Interviewer: A lone arginine stands near one end of a leucine-rich site on our target, a mobilization protein from Chroococcales. Here are the sequences.

Target: MIKKDKSSTKKTEIVIVRVTLQEKKRLNQKALRGGTNVSEWIRRTALDKELPTPKSDRQLYANLLLIYDSLKTLRLQVKDESEEAYKNLDLIQSLLKTMIQRFLNH

Starting binder, a 92-residue minibinder: MPRLSEEDTRRIMVQMFRAFVRLLRRFLDPEGAELVDRIGRKFIRLIRSGNYDDIDEDELEEVLDGVDAEKRELFKQFFRHMLAVLLEVRRR

How do the two meet?

Designer: The binder lays its first and fourth helices against a mostly helical surface, running from about Ser56 of the target to just beyond that arginine, Arg102. All the structures and binding outcomes we discuss are computed, and none is measured. Each trial makes one mutation in the template, meaning the best design so far, and is compared with it.

Interviewer: The first trial is Leu23Lys, in the binder's first helix. What happens?

Designer: The design is far less likely to bind, by the model. Leu23 rests against the target's Ala85 and Leu89, whereas the lysine variant has no reliable bound arrangement to inspect. Presumably a charge is costly to bury in this nonpolar spot. The template keeps leucine.

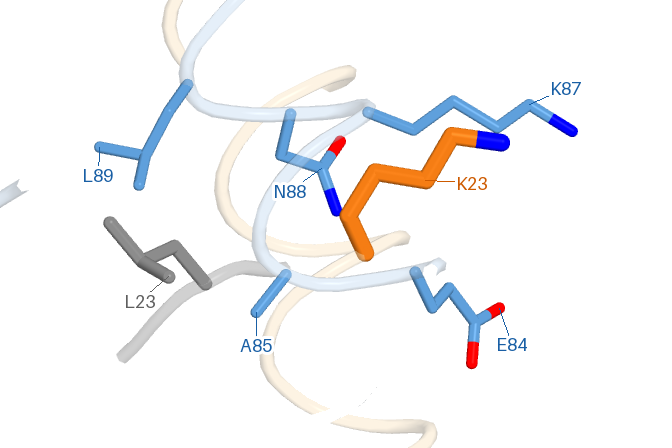
Leu23Lys laid onto the earlier design's pose near target Ala85, Asn88 and Leu89, with the old side chain gray, the new one orange and target residues blue. In every panel, a dashed line is a polar contact in that particular model; the text goes by what most predictions agree on, which may be fewer bonds.

Interviewer: What about Phe78Ile, in the fourth helix?

Designer: Predicted affinity rises. Phenylalanine reaches the target's Ile67, Ser70, Leu71, Leu74 and Ile92, while isoleucine keeps only Ser70 and Leu71. But other binder residues gain contacts: Lys71 with target Val78, Leu74 with target Ser70, and Met82 with target Ile67. The smaller hydrophobic side chain may let the whole helix settle more comfortably. This design becomes the template.

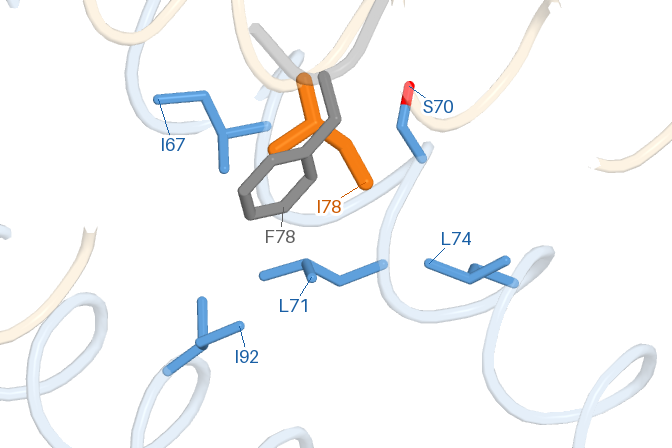
Phe78Ile with target Ile67, Ser70, Leu71, Leu74 and Ile92.

Interviewer: And Leu23Ala on that template?

Designer: It ranks better. Alanine, with just a methyl group, still meets the target's Ala85 and Leu89. Nearby, binder Phe27 shifts from target Glu81 to Ser82, and binder Arg26 loses its hydrogen bond to Ser82 while settling against Glu84. Farther off, binder Asp8 fits more closely against target Arg102. I infer that space is tight here and leucine is bulkier than necessary. The template now carries both Ile78 and Ala23.

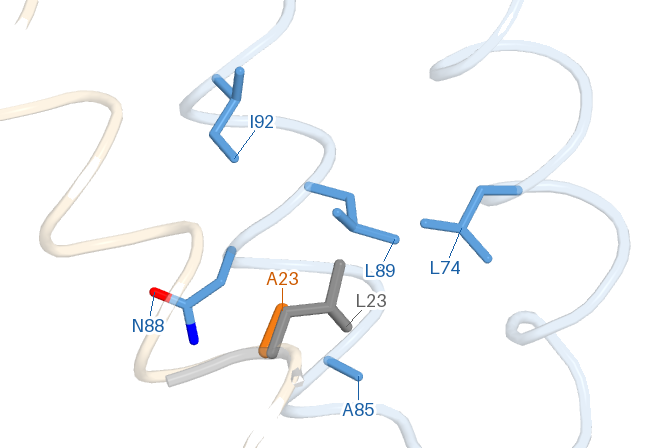
Leu23Ala with target Ala85, Asn88, Leu89 and Ile92.

Interviewer: How does Glu70Gly fare?

Designer: Predicted binding is essentially unchanged. This fourth-helix position only grazes the target's Gln77, with either residue. Glycine usually weakens a helix, but no penalty shows here. The template retains glutamate.

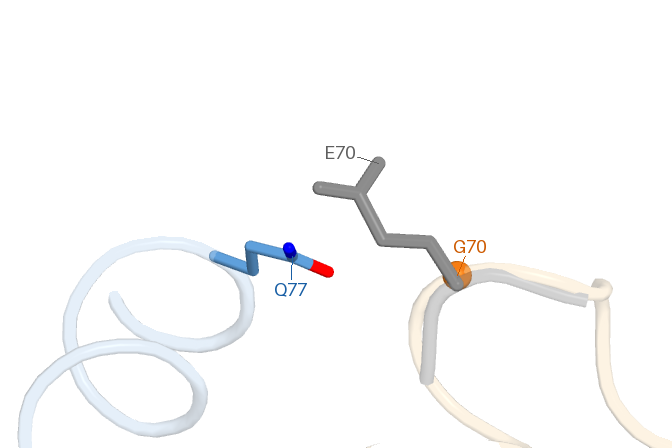
Glu70Gly beside target Gln77.

Interviewer: Then the binder's own Gln77, in Gln77Asn?

Designer: The ranking stays about level. Both amides sit at the fringe of the fourth helix's contact, hardly reaching target Ser70, so shortening the side chain has little to disturb. Glutamine stays.

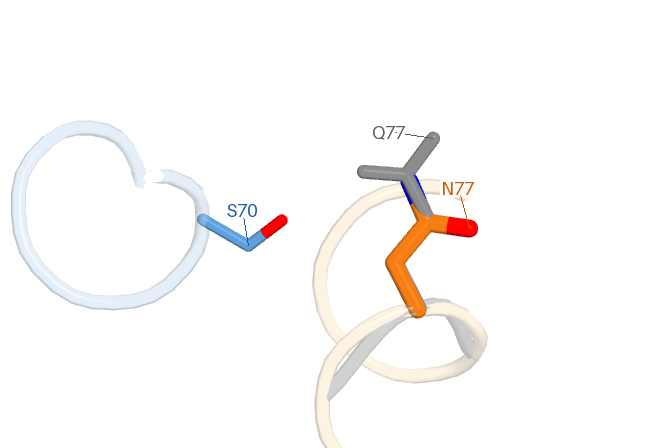
Gln77Asn beside target Ser70.

Interviewer: Arg26Glu reverses a charge in the first helix. What follows?

Designer: Predicted affinity holds roughly steady. Like arginine, glutamate lies against the target's Glu84 and Ala85, and it adds a hydrogen bond to Ser82. That bond might offset having two acids close together, or water may screen their charges. The mutation is not kept.

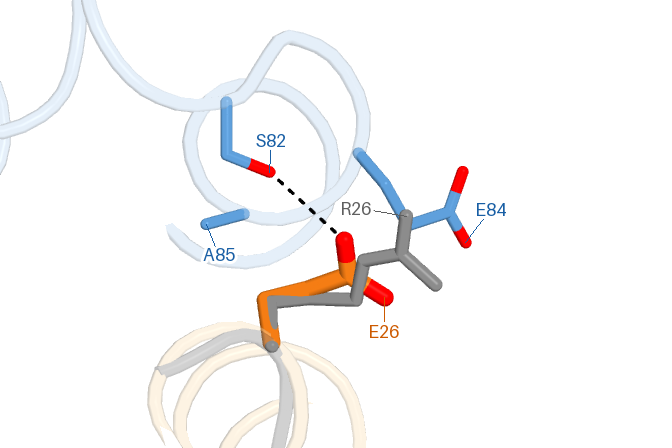
Arg26Glu with target Ser82, Glu84 and Ala85.

Interviewer: And Arg26Lys, which preserves the charge?

Designer: It is about as likely to bind as the template, by the model. Lysine keeps the contacts with target Glu84 and Ala85 and forms a salt bridge to Glu84, while binder Pro2 picks up target His106. Since either charge does equally well, the carbon stem these side chains share may matter more than the tip. Arginine remains.

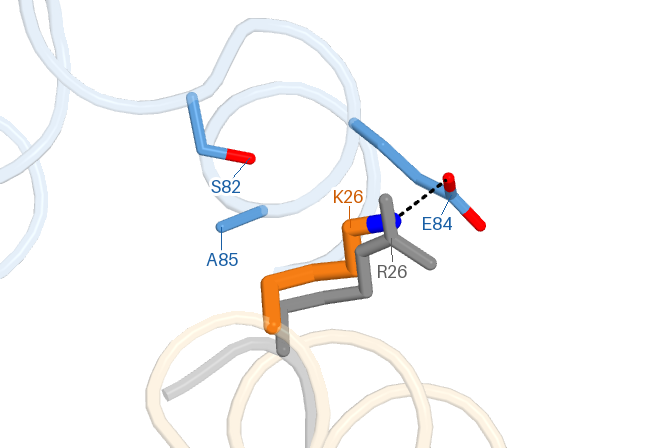
Arg26Lys with target Ser82, Glu84 and Ala85.

Interviewer: What does Met1His do in the binder's opening loop?

Designer: It ranks about the same. Methionine just brushes the target's His106, and histidine leans on Asn105 instead. Binder Asp8 loses its close fit against target Arg102. A chain end is often mobile, which could make its contacts worth little. The template keeps methionine.

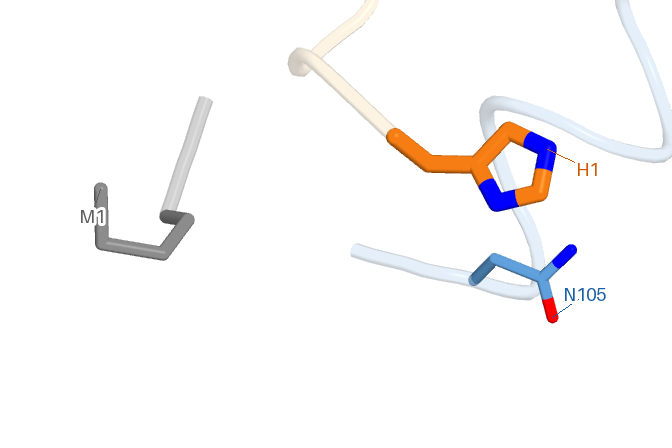
Met1His near target Asn105, with the old binder laid onto the new pose.

Interviewer: Back to position 23, with Ala23Ile?

Designer: Predicted affinity falls. Isoleucine adds the target's Asn88 to the Ala85 and Leu89 contacts, but its neighbors rearrange. Binder Ala19 loses target Leu91, and binder Arg26 stops resting on Glu84 and Ala85, though it forms a salt bridge to Glu84. Binder Phe27 and Lys71 gain target Glu81 and Gln77, respectively. Extra bulk, branched right beside the backbone, probably nudges the helix out of place. Alanine stays.

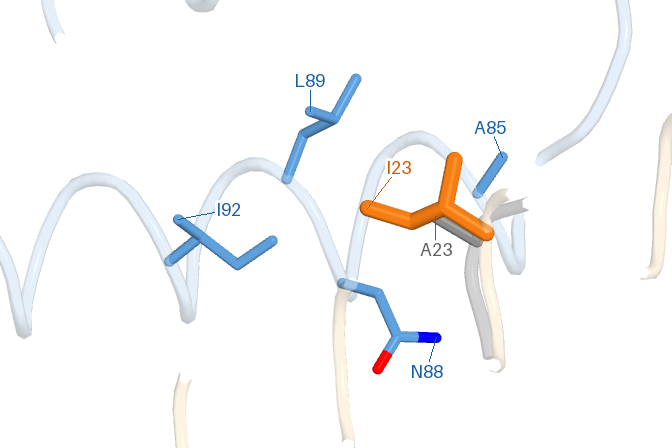
Ala23Ile with target Ala85, Asn88, Leu89 and Ile92.

Interviewer: What comes of His81Asp, in the fourth helix?

Designer: Predicted binding hardly moves. Histidine lies on the target's Leu66 and Ile67. Aspartate gives up Leu66, keeps Ile67 and makes a salt bridge with target Arg33, while binder Glu88 gains a hydrogen bond to target Ser56. The polar gains may simply balance the lost nonpolar contact. We continue with histidine.

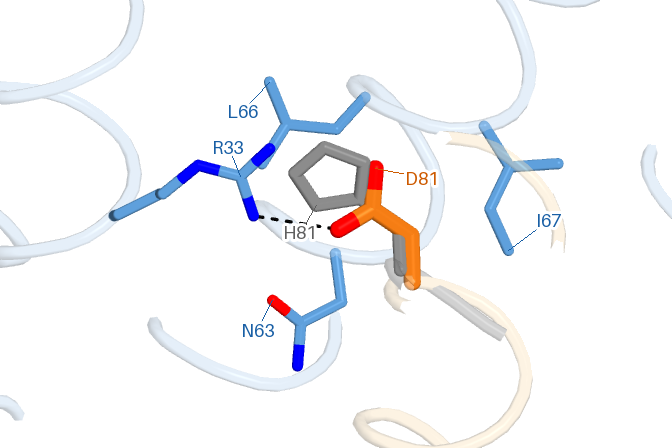
His81Asp with target Arg33, Asn63, Leu66 and Ile67.

Interviewer: Leu74Tyr puts a ring on the same helix. How does that rank?

Designer: About even with the template. Tyrosine preserves leucine's contacts with target Ser70, Thr73 and Leu74, and extends to Gln77. There seems to be room for a ring, but no reward for filling it. Leucine is retained.

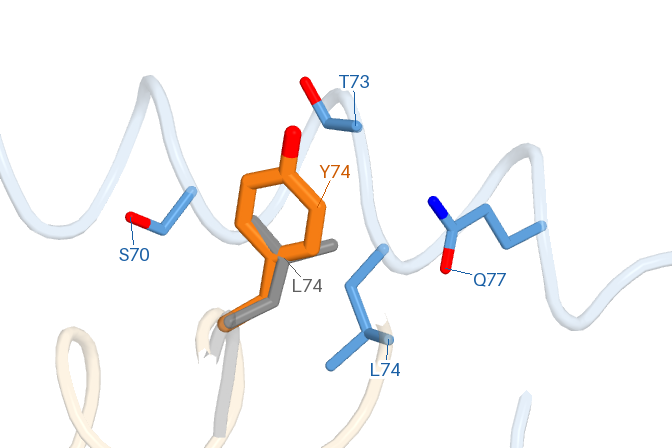
Leu74Tyr with target Ser70, Thr73, Leu74 and Gln77.

Interviewer: And Glu70Asn?

Designer: Predicted affinity is much the same. Asparagine, like glutamate and glycine, scarcely reaches the target's Gln77. That suggests the position contributes little to the interface, and the template stands.

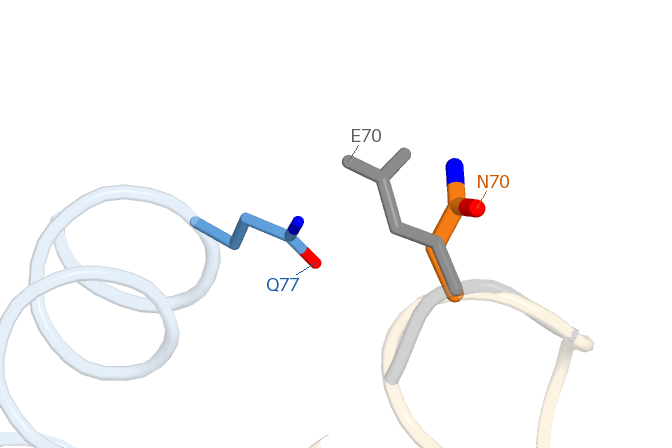
Glu70Asn beside target Gln77.

Interviewer: What happens with Ala23Gln?

Designer: It ranks far worse. Alanine fits against the target's Ala85 and Leu89, but with glutamine the model finds no dependable placement for the binder. Glutamine is neutral, so charge alone cannot explain the pattern here. The likely reading is that this spot disfavors long polar side chains, tolerates leucine and isoleucine, and prefers the small alanine, which we keep.

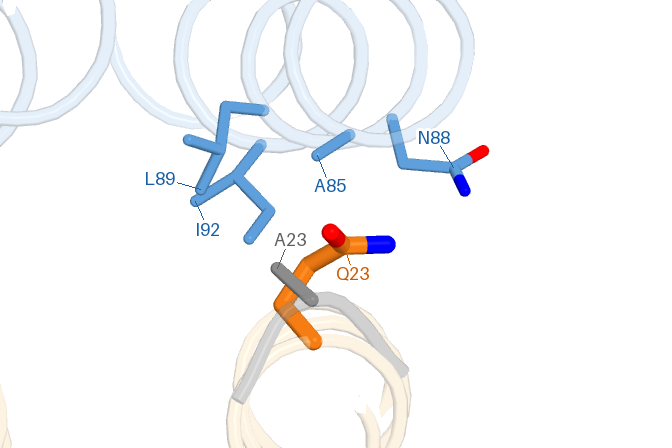
Ala23Gln with target Ala85, Asn88, Leu89 and Ile92.

Interviewer: How about Ile12Arg, early in the first helix?

Designer: The design is no more or less likely to bind, by the model. Isoleucine covers the target's Leu95 and Met99. Arginine keeps Met99 and hydrogen-bonds to Thr98, but brings its positive charge near Arg102. Binder Leu4 gains target Leu60 and Phe103, while binder Asp8, Met13 and Ala19 lose their close fits with target Arg102, Met99 and Leu91, respectively. The gains and losses may cancel. Isoleucine remains.

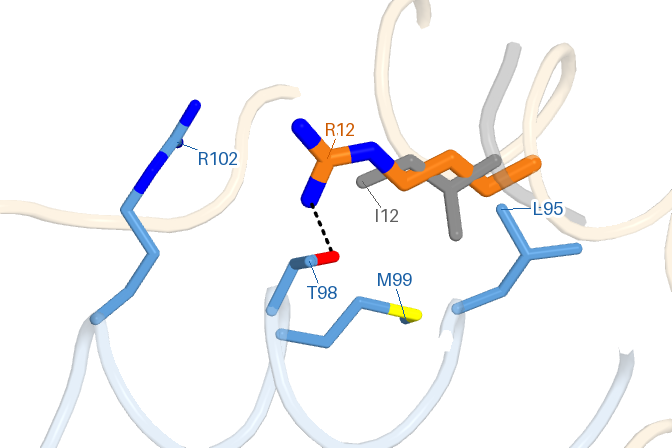
Ile12Arg with target Leu95, Thr98, Met99 and Arg102.

Interviewer: What is the result for Ala84Lys, in the fourth helix?

Designer: There is no clear change in rank. Alanine is almost out of reach of the target's Asn63, while the longer lysine lies against it. Binder Asp8 again loosens against target Arg102. Lysine's charge can probably stay in water at this edge, costing little and adding little. Alanine stays.

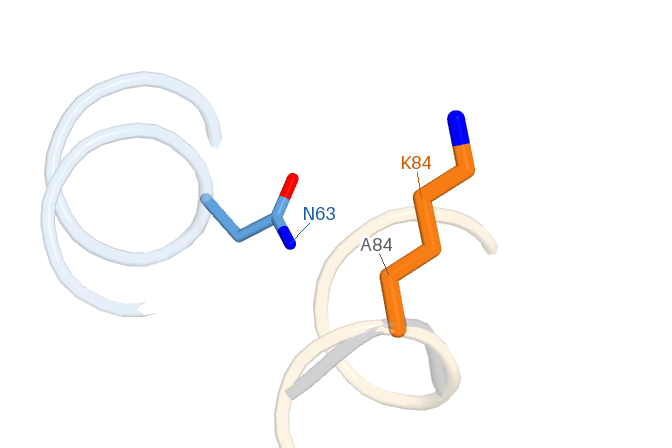
Ala84Lys beside target Asn63.

Interviewer: And Asp8Asn, which removes a charge from the first helix?

Designer: Predicted binding is about unchanged. Aspartate sits against the target's Arg102 and forms a salt bridge with it, whereas asparagine makes only glancing contact. Exposed ion pairs compete with water, which may be why this one is dispensable. The template keeps aspartate.

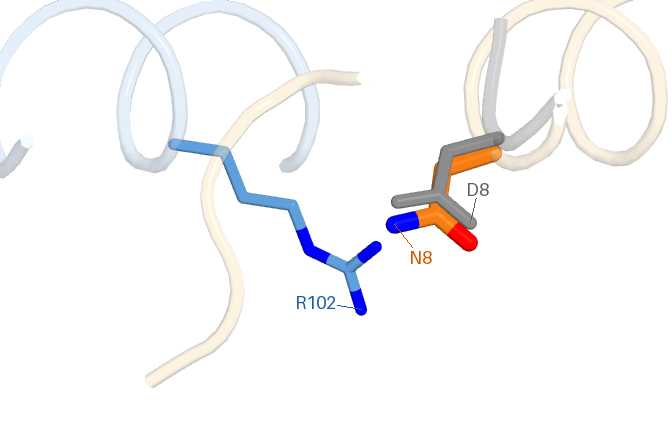
Asp8Asn beside target Arg102.

Interviewer: What about Arg92Met, in the binder's tail?

Designer: Predicted affinity stays close to the template's. Arginine's salt bridge to the target's Asp57 gives way to a nonpolar contact between methionine and target Leu60, and binder Asp8 loses its close fit with target Arg102. Either chemistry seems acceptable at this end. The mutation is not carried forward.

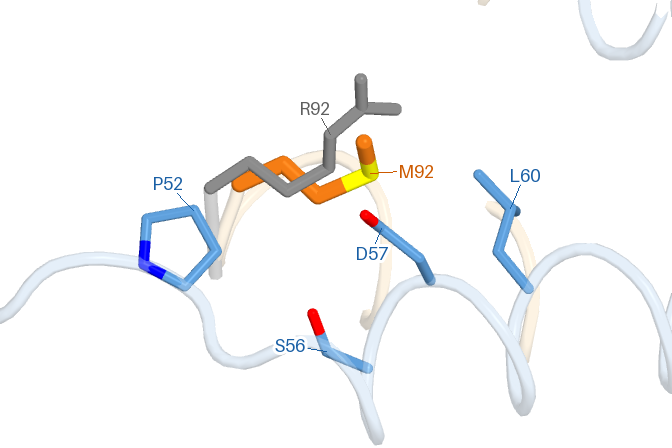
Arg92Met with target Pro52, Ser56, Asp57 and Leu60.

Interviewer: And Asp8Glu?

Designer: It ranks alongside the template. Glutamate maintains the salt bridge to the target's Arg102 without aspartate's snug contact, and binder Arg3 gains a backbone hydrogen bond to that same arginine. Taken with the asparagine result, neither length nor charge appears decisive here. Aspartate remains.

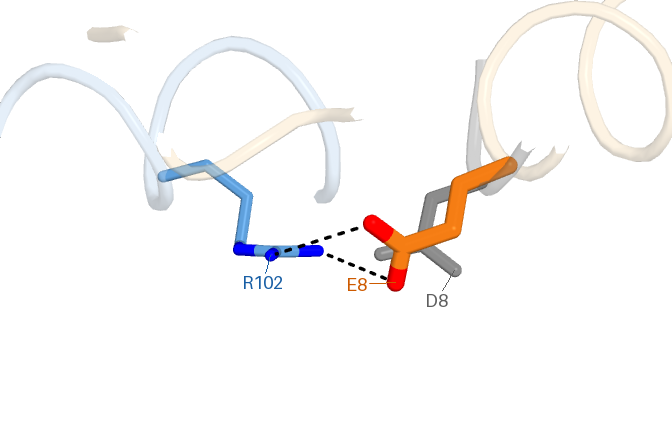
Asp8Glu beside target Arg102.

Interviewer: Which design is best overall?

Designer: The one carrying Phe78Ile and Leu23Ala. It ranks far better than the starting binder, and its interface is predicted with confidence.

Final binder: MPRLSEEDTRRIMVQMFRAFVRALRRFLDPEGAELVDRIGRKFIRLIRSGNYDDIDEDELEEVLDGVDAEKRELFKQIFRHMLAVLLEVRRR

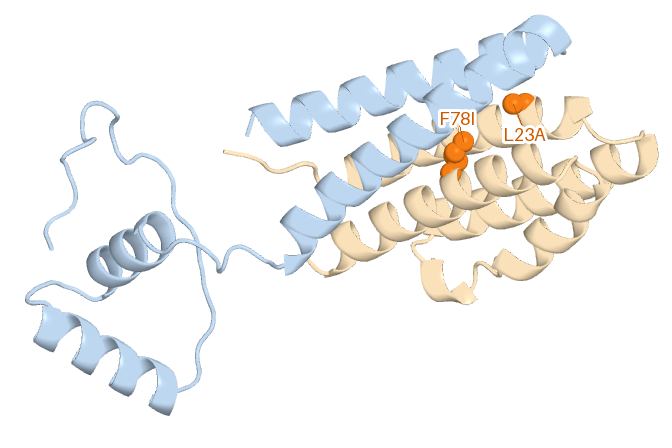
The final complex, with the target pale blue, the binder pale orange and the side chains changed by Leu23Ala and Phe78Ile as orange spheres.

Interviewer: So what does this target want from a binder?

Designer: The predictions favor two helices with well-fitted nonpolar faces. On the binder's first helix, Met16 and Ala19 cover the target's stretch from Asn88 to Leu96, and Phe27 meets Val78. On the fourth, Phe75, Met82, Val85 and Val89 follow target Leu74, Ile67, Leu64 and Leu60. These residues are never mutated, so their importance is inferred from contacts alone.

The clearest preferences are a small nonpolar side chain at binder position 23, facing target Ala85 and Leu89, and isoleucine over phenylalanine at position 78, facing target Ser70 and Leu71. Binder positions 1, 8, 12, 26, 70, 74, 77, 81, 84 and 92 accept the substitutions tried, and new salt bridges there bring no predicted gain. Above all, the predictions favor keeping long polar or charged side chains away from position 23, and avoiding extra bulk at 23 and 78 even when it touches more of the target.